# Nanobody Design Against an Impact N-terminal Domain-Containing Protein

The target is an Impact N-terminal domain-containing protein from Saccharomycetales.

Target sequence: MNESELLVDRKSKFQGRCCTLTNRTKIDEILQNLLENDKRVRKASHPHMYAWRIGATEQGSSDNGENGAGQRLLTLLHQANVVNVLVIVTRWYGGIPLGSSRFRHISSTAVASLKKGGFLP

Starting nanobody, numbered sequentially along the chain: EVQLVESGGGLVQAGGSLRLSCAASGSISGISAMGWYRQAPGKQRVVVASIFSDGSTYYSNSVKGRFTISRDNAKNTVYLQMNSLKPEDTAVYYCWLMSDVLKDYWGQGTQVTVSS

In silico complex, binder last:
């Protein structure tokens, strides 16, 4: 899976990940493998906020407890015209509320992972 | 700043229809997406439908075929036509907007109650 660098802001941490997705039934397996293979992700406050697209019409998202995060990621995939992808953001809450900055970090780490994966230039 | 004002909620019998409206006002540089979330008592707020700047739409599985989202770009207003309403659609419905500068705005919510 393609990973962004870890972004740290006021002790909160964010990391984006993405991979090719052509079969929506694989999403649960991908998320479970992420949790099983990374202890730090299992301890995250929001282990897998995500969005996905397959072709022009299949799509979905998950807020994972952060209201609006999934739809923000899905909006990003539409704006960038990226398909056949699953994008995931992990957040470790650092104890200091970030306000609107948290959504900027969700977007920037998602974009960074998409660039590493060749989904964006 | 942007303000979102919802209207159109109320009490309706099962099988009935309601149309929600949400008008965005204030300094809006651009709109990447608008949509609706809902929150039933004791549950998490979940997405119902969204409309993106490219005109495409998203619907949760629970409302596909019954609800229709649309937008009037001239008025920065989003609508949710809710048909074939069921008691499980009872919730507070929140308008949601994401601007081009990646800032989210939420309305105060409008109550929809579907009686049997």
């Amino acid at each position: 899976m393609n990973e962004s660098e870890l972004l740290v802001d006021r002790k909160s941490k964010f990391q984006g990940r993405c991979c090719t997705l052509t079969n929506r039934t694989k999403i649960d397996e991908i998320l479970q493998n992420l949790l099983e293979n990374d202890k730090r992700v299992r301890k995250a406050s929001h282990p897998h906020m995500y969005a996905w697209r397959i072709g022009a019409t299949e799509q979905g998202s998950s807020d994972n407890g952060e209201n609006g995060a999934g739809q923000r990621l899905l909006t990003l995939l539409h704006q960038a015209n990226v398909v056949n992808v699953l994008v995931i953001v992990t957040r470790w809450y650092g104890g200091i509320p970030l306000g609107s900055s948290r959504f900027r970090h969700i977007s920037s780490t998602a974009v960074a992972s998409l660039k590493k994966g060749g989904f964006l230039p | 700043e942007v303000q979102l004002v919802e209207s159109g909620g109320g009490l309706v019998q099962a099988g009935g229809s309601l149309r929600l409206s949400c008008a965005a006002s204030g300094s809006i540089s651009g709109i990447s997406a608008m949509g609706w979330y809902r929150q039933a008592p004791g549950k998490q707020r979940v997405v119902v439908a969204s409309i993106f700047s490219d005109g495409s739409t998203y619907y949760s599985n629970s409302v596909k075929g019954r609800f229709t989202i649309s937008r009037d770009n001239a008025k920065n207003t989003v609508y949710l036509q809710m048909n074939s309403l069921k008691p499980e659609d009872t919730a507070v419905y929140y308008c949601w907007l994401m601007s081009d500068v990646l800032k989210d705005y939420w309305g105060q919510g409008t109550q929809v109650t579907v009686s049997s």

All complexes described here are models, and every binding outcome is predicted from them rather than measured.

## 1. S56E, Y58N, M98Y and D104A

Together, S56E, Y58N, M98Y and D104A are predicted to make the binder far inferior to the starting design. In that design, CDR2 Tyr58 packs against target Gln59, Gln71 and Leu74, and Ser56 hydrogen-bonds to target His78. In CDR3, Met98 lies against target Arg72 and Thr75, while Asp104 forms a salt bridge with that arginine. The candidate has no reliable pose, so these changes cannot be weighed separately.

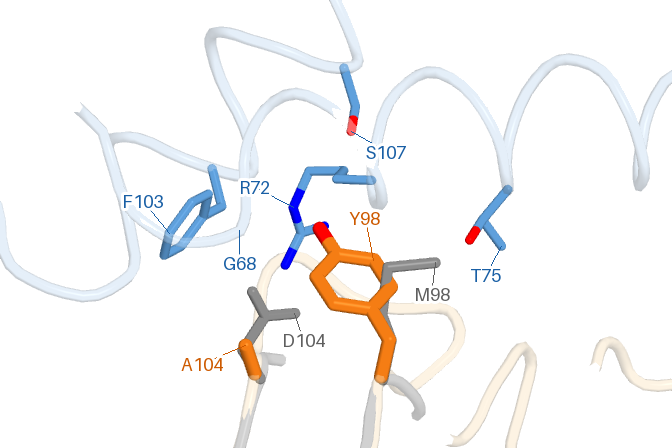
M98Y and D104A overlaid on the earlier pose near target Arg72 and Thr75, with old side chains gray, new ones orange and target residues blue. Throughout, dashed lines are the polar contacts of just the one model drawn; a bond that most other predictions lack is treated as absent in the text.

## 2. S32K and L102R

The model says S32K with L102R greatly weakens the interface. CDR1 Ser32 originally hydrogen-bonds to target Gln79, and the backbone of CDR3 Leu102 to target Arg72. Placing long, positive side chains near an arginine may be unfavorable, although no dependable complex emerges to confirm this.

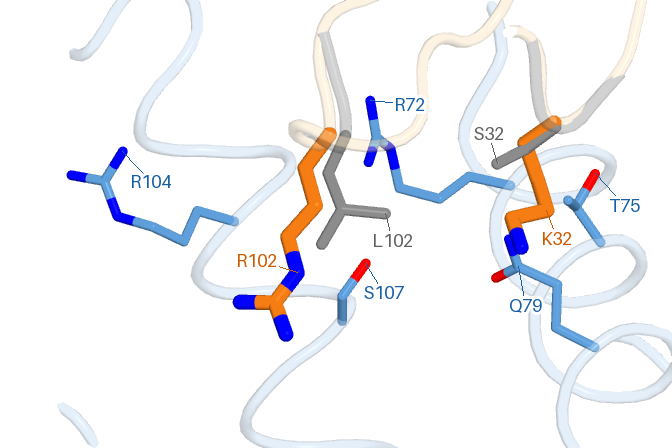
L102R and S32K overlaid on the earlier pose near target Arg72 and Gln79.

## 3. M98G and D104P

The predicted effect of M98G with D104P is to weaken binding severely. Glycine removes the side chain covering target Arg72 and Thr75, and proline removes the charge paired with Arg72. Losing both may explain why the binder finds no settled position.

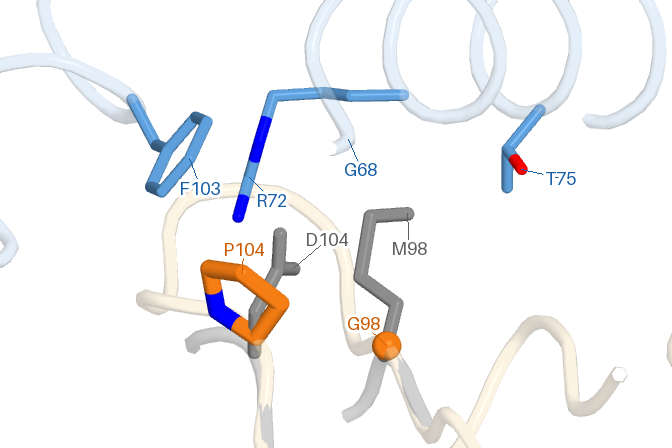
D104P and M98G overlaid on the earlier pose near target Arg72 and Thr75.

## 4. S32V, D100Y, L102W and D104E

Combining S32V, D100Y, L102W and D104E presumably leaves the binder much poorer at binding. Its Val32, Tyr100 and Trp102 all pack around target Gln79, and Glu104 retains the salt bridge to target Arg72. Binder Asp54 gains a salt bridge with target Arg53, but both it and Ser56 lose their hydrogen bonds to target His78. Framework Arg45 also leaves target Asn67. The added bulk may shift the binder at a cost the new contacts cannot repay.

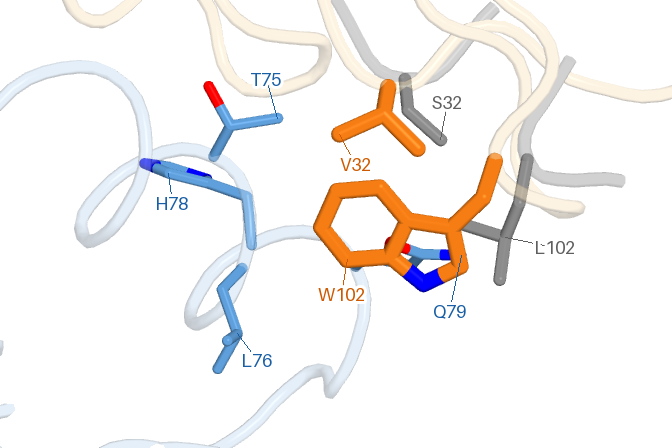
L102W and S32V near target Thr75, Leu76, His78 and Gln79, with the old binder overlaid on the new pose.

## 5. D54N, Y58F, L102F and K103G

According to the model, D54N, Y58F, L102F and K103G strengthen the interface, and this candidate becomes the working design. Binder Phe58 keeps the tyrosine's packing against target Gln59, Gln71 and Leu74, suggesting that the hydroxyl is dispensable. Elsewhere in the binder, Asn54 only grazes target His78, Phe102 has no stable partner, and position 103 remains marginal to target Arg72. Hydrogen bonds from binder Ser32 and Ser56 also disappear, so the contacts do not explain the gain.

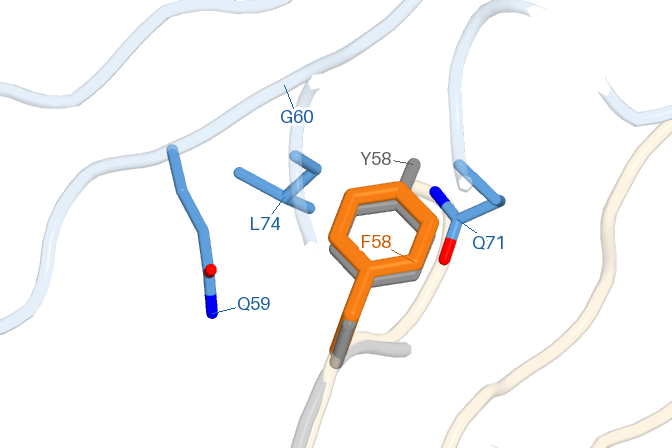
Y58F beside target Gln59, Gly60, Gln71 and Leu74.

## 6. S32A and D100S

S32A with D100S is predicted to weaken binding sharply. Binder Ser32 and Asp100 only brush the target around Gln79, yet their replacement leaves no trustworthy pose. Such faint contacts offer no explanation.

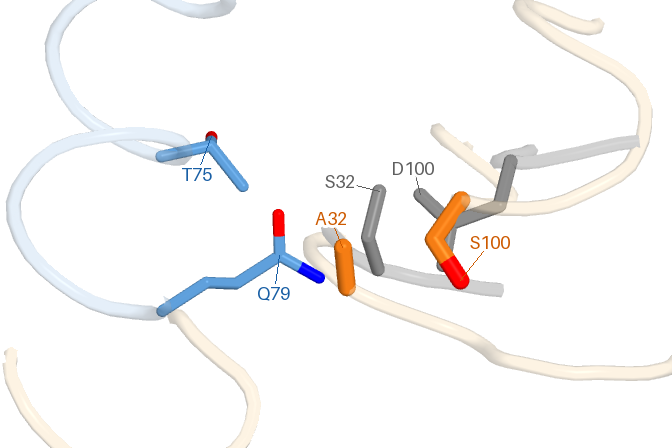
S32A and D100S near target Thr75 and Gln79.

## 7. S32V, F52M, S56T and T57K

With S32V, F52M, S56T and T57K, expected binding falls far below that of the working design. In CDR2, Phe52 covers Leu74, Thr75 and His78 on a target helix, while the Thr57 backbone bonds to Gln59 on a target strand. Flexible methionine may replace a flat ring poorly, but the other changes and the uncertain pose prevent a firm attribution.

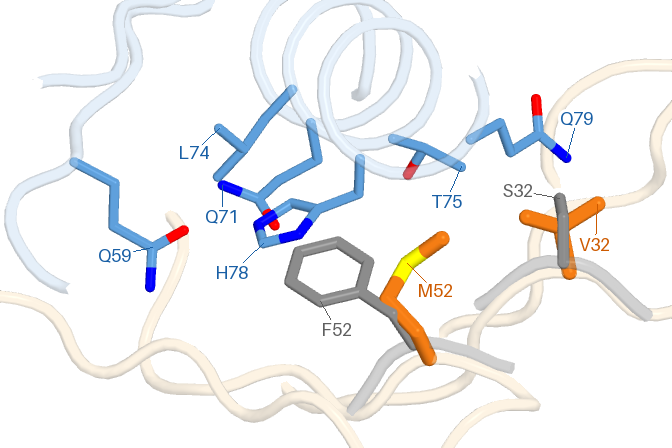
F52M and S32V overlaid on the earlier pose near target Leu74, Thr75, His78 and Gln79.

## 8. D100S and D104P

The model finds that D100S with D104P weakens the interface greatly and gives no credible pose. Binder Asp100 has little contact to lose, but Asp104 pairs with target Arg72. In this version of CDR3, that salt bridge may help hold the loop in place.

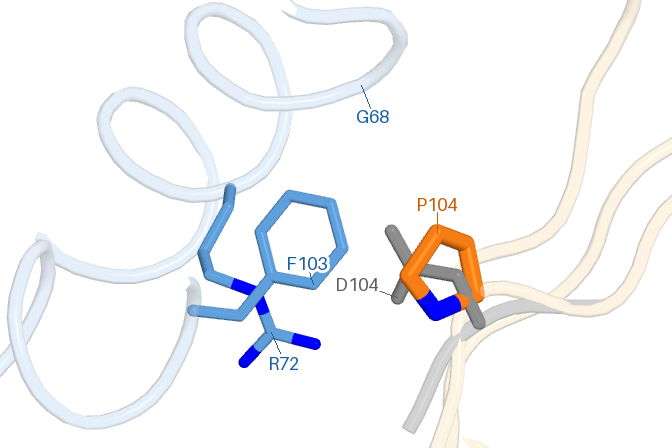
D104P overlaid on the earlier pose near target Gly68, Arg72 and Phe103.

## 9. S32H, F52M, F58L and G103P

What S32H, F52M, F58L and G103P do to predicted binding is reduce it drastically. Both CDR2 rings that meet target Leu74 are removed, and proline restricts a previously flexible CDR3 backbone. Either could contribute, and the binder's placement is too uncertain to distinguish them.

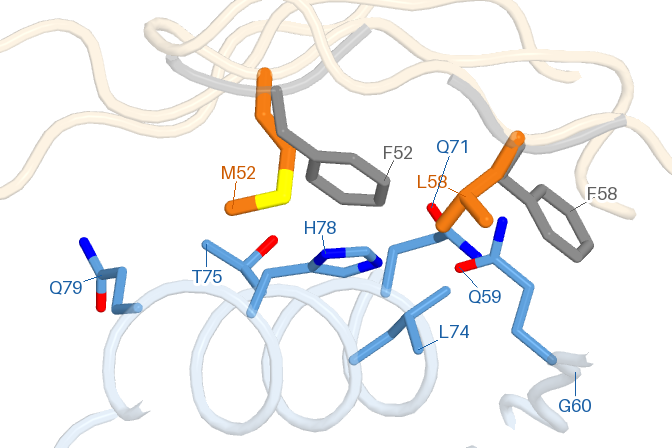
F58L and F52M overlaid on the earlier pose near target Gln59, Gln71, Leu74 and His78.

## 10. F58L and D104Q

F58L with D104Q presumably makes the binder far worse at engaging the target. Leucine offers less flat surface to target Gln59, Gln71 and Leu74, and glutamine cannot form a salt bridge with target Arg72. Although both changes look mild, no convincing complex remains.

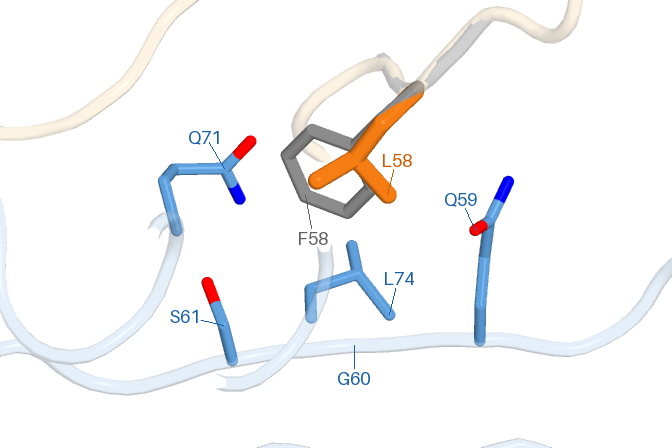
F58L overlaid on the earlier pose near target Gln59, Gln71 and Leu74.

## 11. S32D, F52W, N54K and D100Q

In the model, S32D, F52W, N54K and D100Q weaken the interface severely. Of the binder residues replaced, only Phe52 makes substantial contact. Tryptophan may be too large for its place against target Leu74, Thr75 and His78, though this is conjecture without a resolved pose.

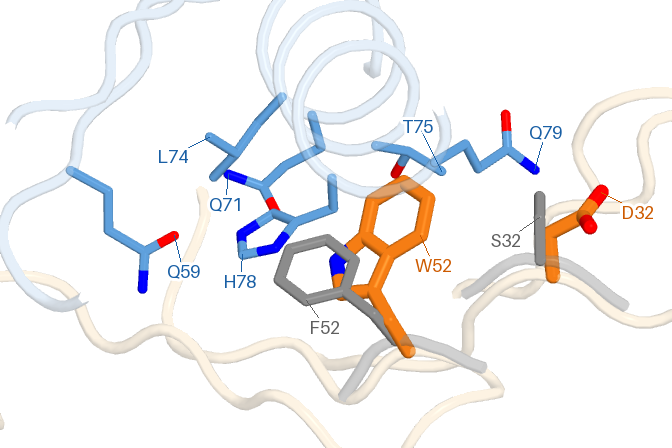
F52W and S32D overlaid on the earlier pose near target Leu74, Thr75, His78 and Gln79.

## 12. S99Q and V101I

S99Q with V101I is predicted to strengthen binding, and both changes enter the working design. Binder Gln99 loses the serine's faint contact with target Arg72. Ile101, unlike the unengaged valine, lightly touches target Arg72, Phe103, Arg104 and Ser107, and binder Phe102 now packs against target Arg104.

CDR3 appears to settle differently, which may account for the gain. Binder Asp104 now pairs with target Arg102 instead of Arg72 and rests against target Phe103.

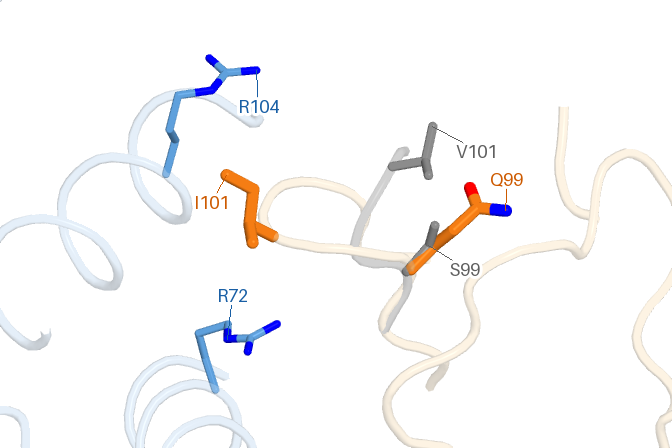
V101I and S99Q near target Arg72 and Arg104, with the old binder overlaid on the new pose.

## 13. S32A and D100S

On this background, S32A with D100S gives predicted binding on par with the working design, and the pair is not retained. Binder Ala32 still skims target Thr75 and Gln79, while Ser100 loses the aspartate's backbone hydrogen bond to target Arg72. The same pair fared far worse in candidate 6, suggesting that the revised CDR3 is more tolerant.

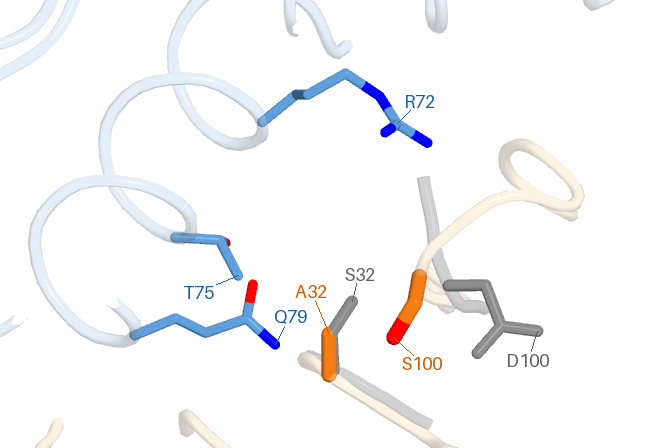
S32A and D100S near target Arg72, Thr75 and Gln79.

## 14. S32D, F52Q, T57N and W96K

The model indicates that S32D, F52Q, T57N and W96K greatly weaken the interface. Polar side chains replace binder Phe52, which covers target Leu74, Thr75 and His78, and Trp96, which packs against target Gln71. Losing this aromatic surface plausibly explains the absence of a defined pose.

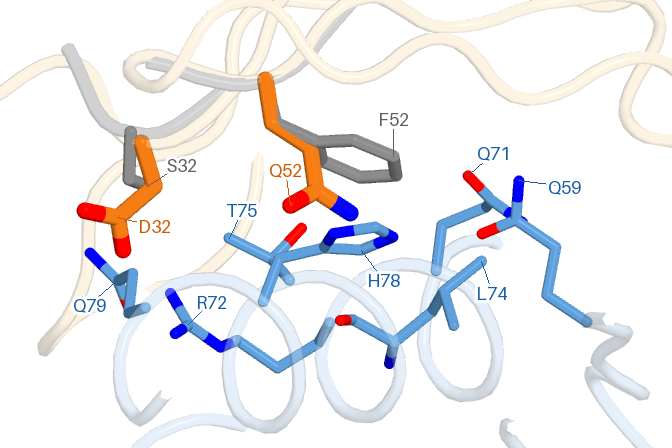
F52Q and S32D overlaid on the earlier pose near target Leu74, Thr75, His78 and Gln79.

## 15. S56I, F58Y, F102L and D104S

The computed effect of S56I, F58Y, F102L and D104S is much weaker binding, with no reliable placement. Binder positions 58 and 102 revert to their starting residues, the latter losing the ring that meets target Arg104. Isoleucine adds bulk near target His78, and serine removes the charge paired with target Arg102. Their individual effects are unresolved.

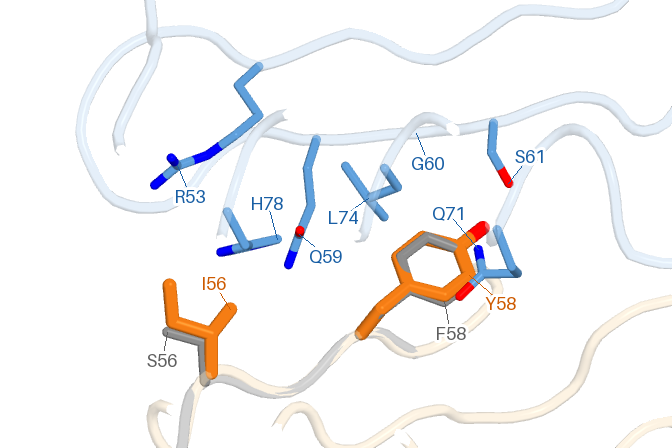
F58Y and S56I overlaid on the earlier pose near target Gln59, Gln71, Leu74 and His78.

## 16. I101T and D104S

I101T with D104S presumably makes the binder far inferior in affinity. Binder Thr101 keeps only a glancing contact with target Arg104, and Ser104 loses both the salt bridge to target Arg102 and the packing against target Phe103. These smaller polar residues seem to loosen the hold of CDR3.

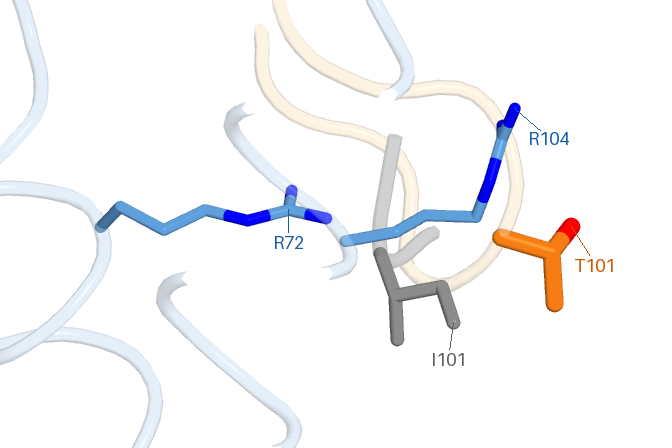
I101T near target Arg72 and Arg104.

## 17. F102E and D104P

The model says F102E with D104P strengthens the interface, and the pair is adopted. Binder Glu102 gives up packing against target Arg104 and only approaches target Arg72, where its negative charge may be welcome. Pro104 forfeits the salt bridge but still packs against target Phe103. Binder Ser32 and Tyr37 gain packing against target Gln79 and Asp63, respectively, and Asn54 gains a hydrogen bond to target His78.

D104P also appears in the much poorer candidates 3 and 8, so its value probably depends on the surrounding loop.

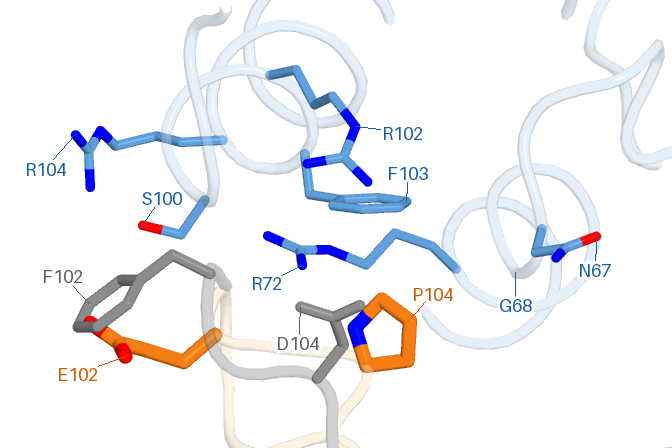
D104P and F102E near target Arg72, Arg102, Phe103 and Arg104.

## What the predictions favor

The best design is candidate 17, which carries D54N, Y58F, S99Q, V101I, L102E, K103G and D104P. It has a confidently modeled interface and far better predicted binding than the starting design.

Final sequence: EVQLVESGGGLVQAGGSLRLSCAASGSISGISAMGWYRQAPGKQRVVVASIFSNGSTFYSNSVKGRFTISRDNAKNTVYLQMNSLKPEDTAVYYCWLMQDIEGPYWGQGTQVTVSS

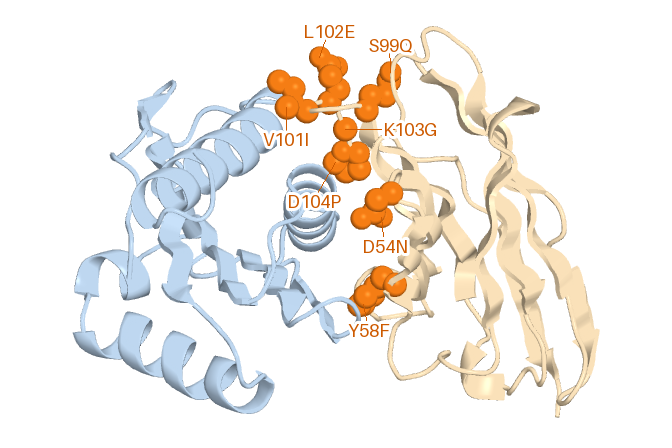
The final complex, with the target pale blue, the binder pale orange and side chains that differ from the start as orange spheres.

The interface centers on the target helix spanning Gln71 to Gln79. The predictions favor covering it with the binder's aromatic Phe52, Phe58 and Trp96 and nonpolar Met98. Small polar side chains supply hydrogen bonds, from binder Ser50 to target Gln71 and from binder Asn54 to target His78. The binder's Thr57 backbone holds target Gln59, while framework Tyr37, Arg45 and Trp106 engage the target loop around Asp63 and Asn67.

In CDR3, the favored arrangement has the Ile101 and Gly103 backbones bonding to target Arg72 and Pro104 resting against target Phe103. A salt bridge from binder position 104 is unnecessary in this arrangement, although every other candidate that removes it fares much worse.

The predictions argue against replacing Phe52, Trp96 or Met98, removing the ring at binder position 58, or enlarging binder position 32. Because every candidate combines changes, these preferences remain inferences about individual positions.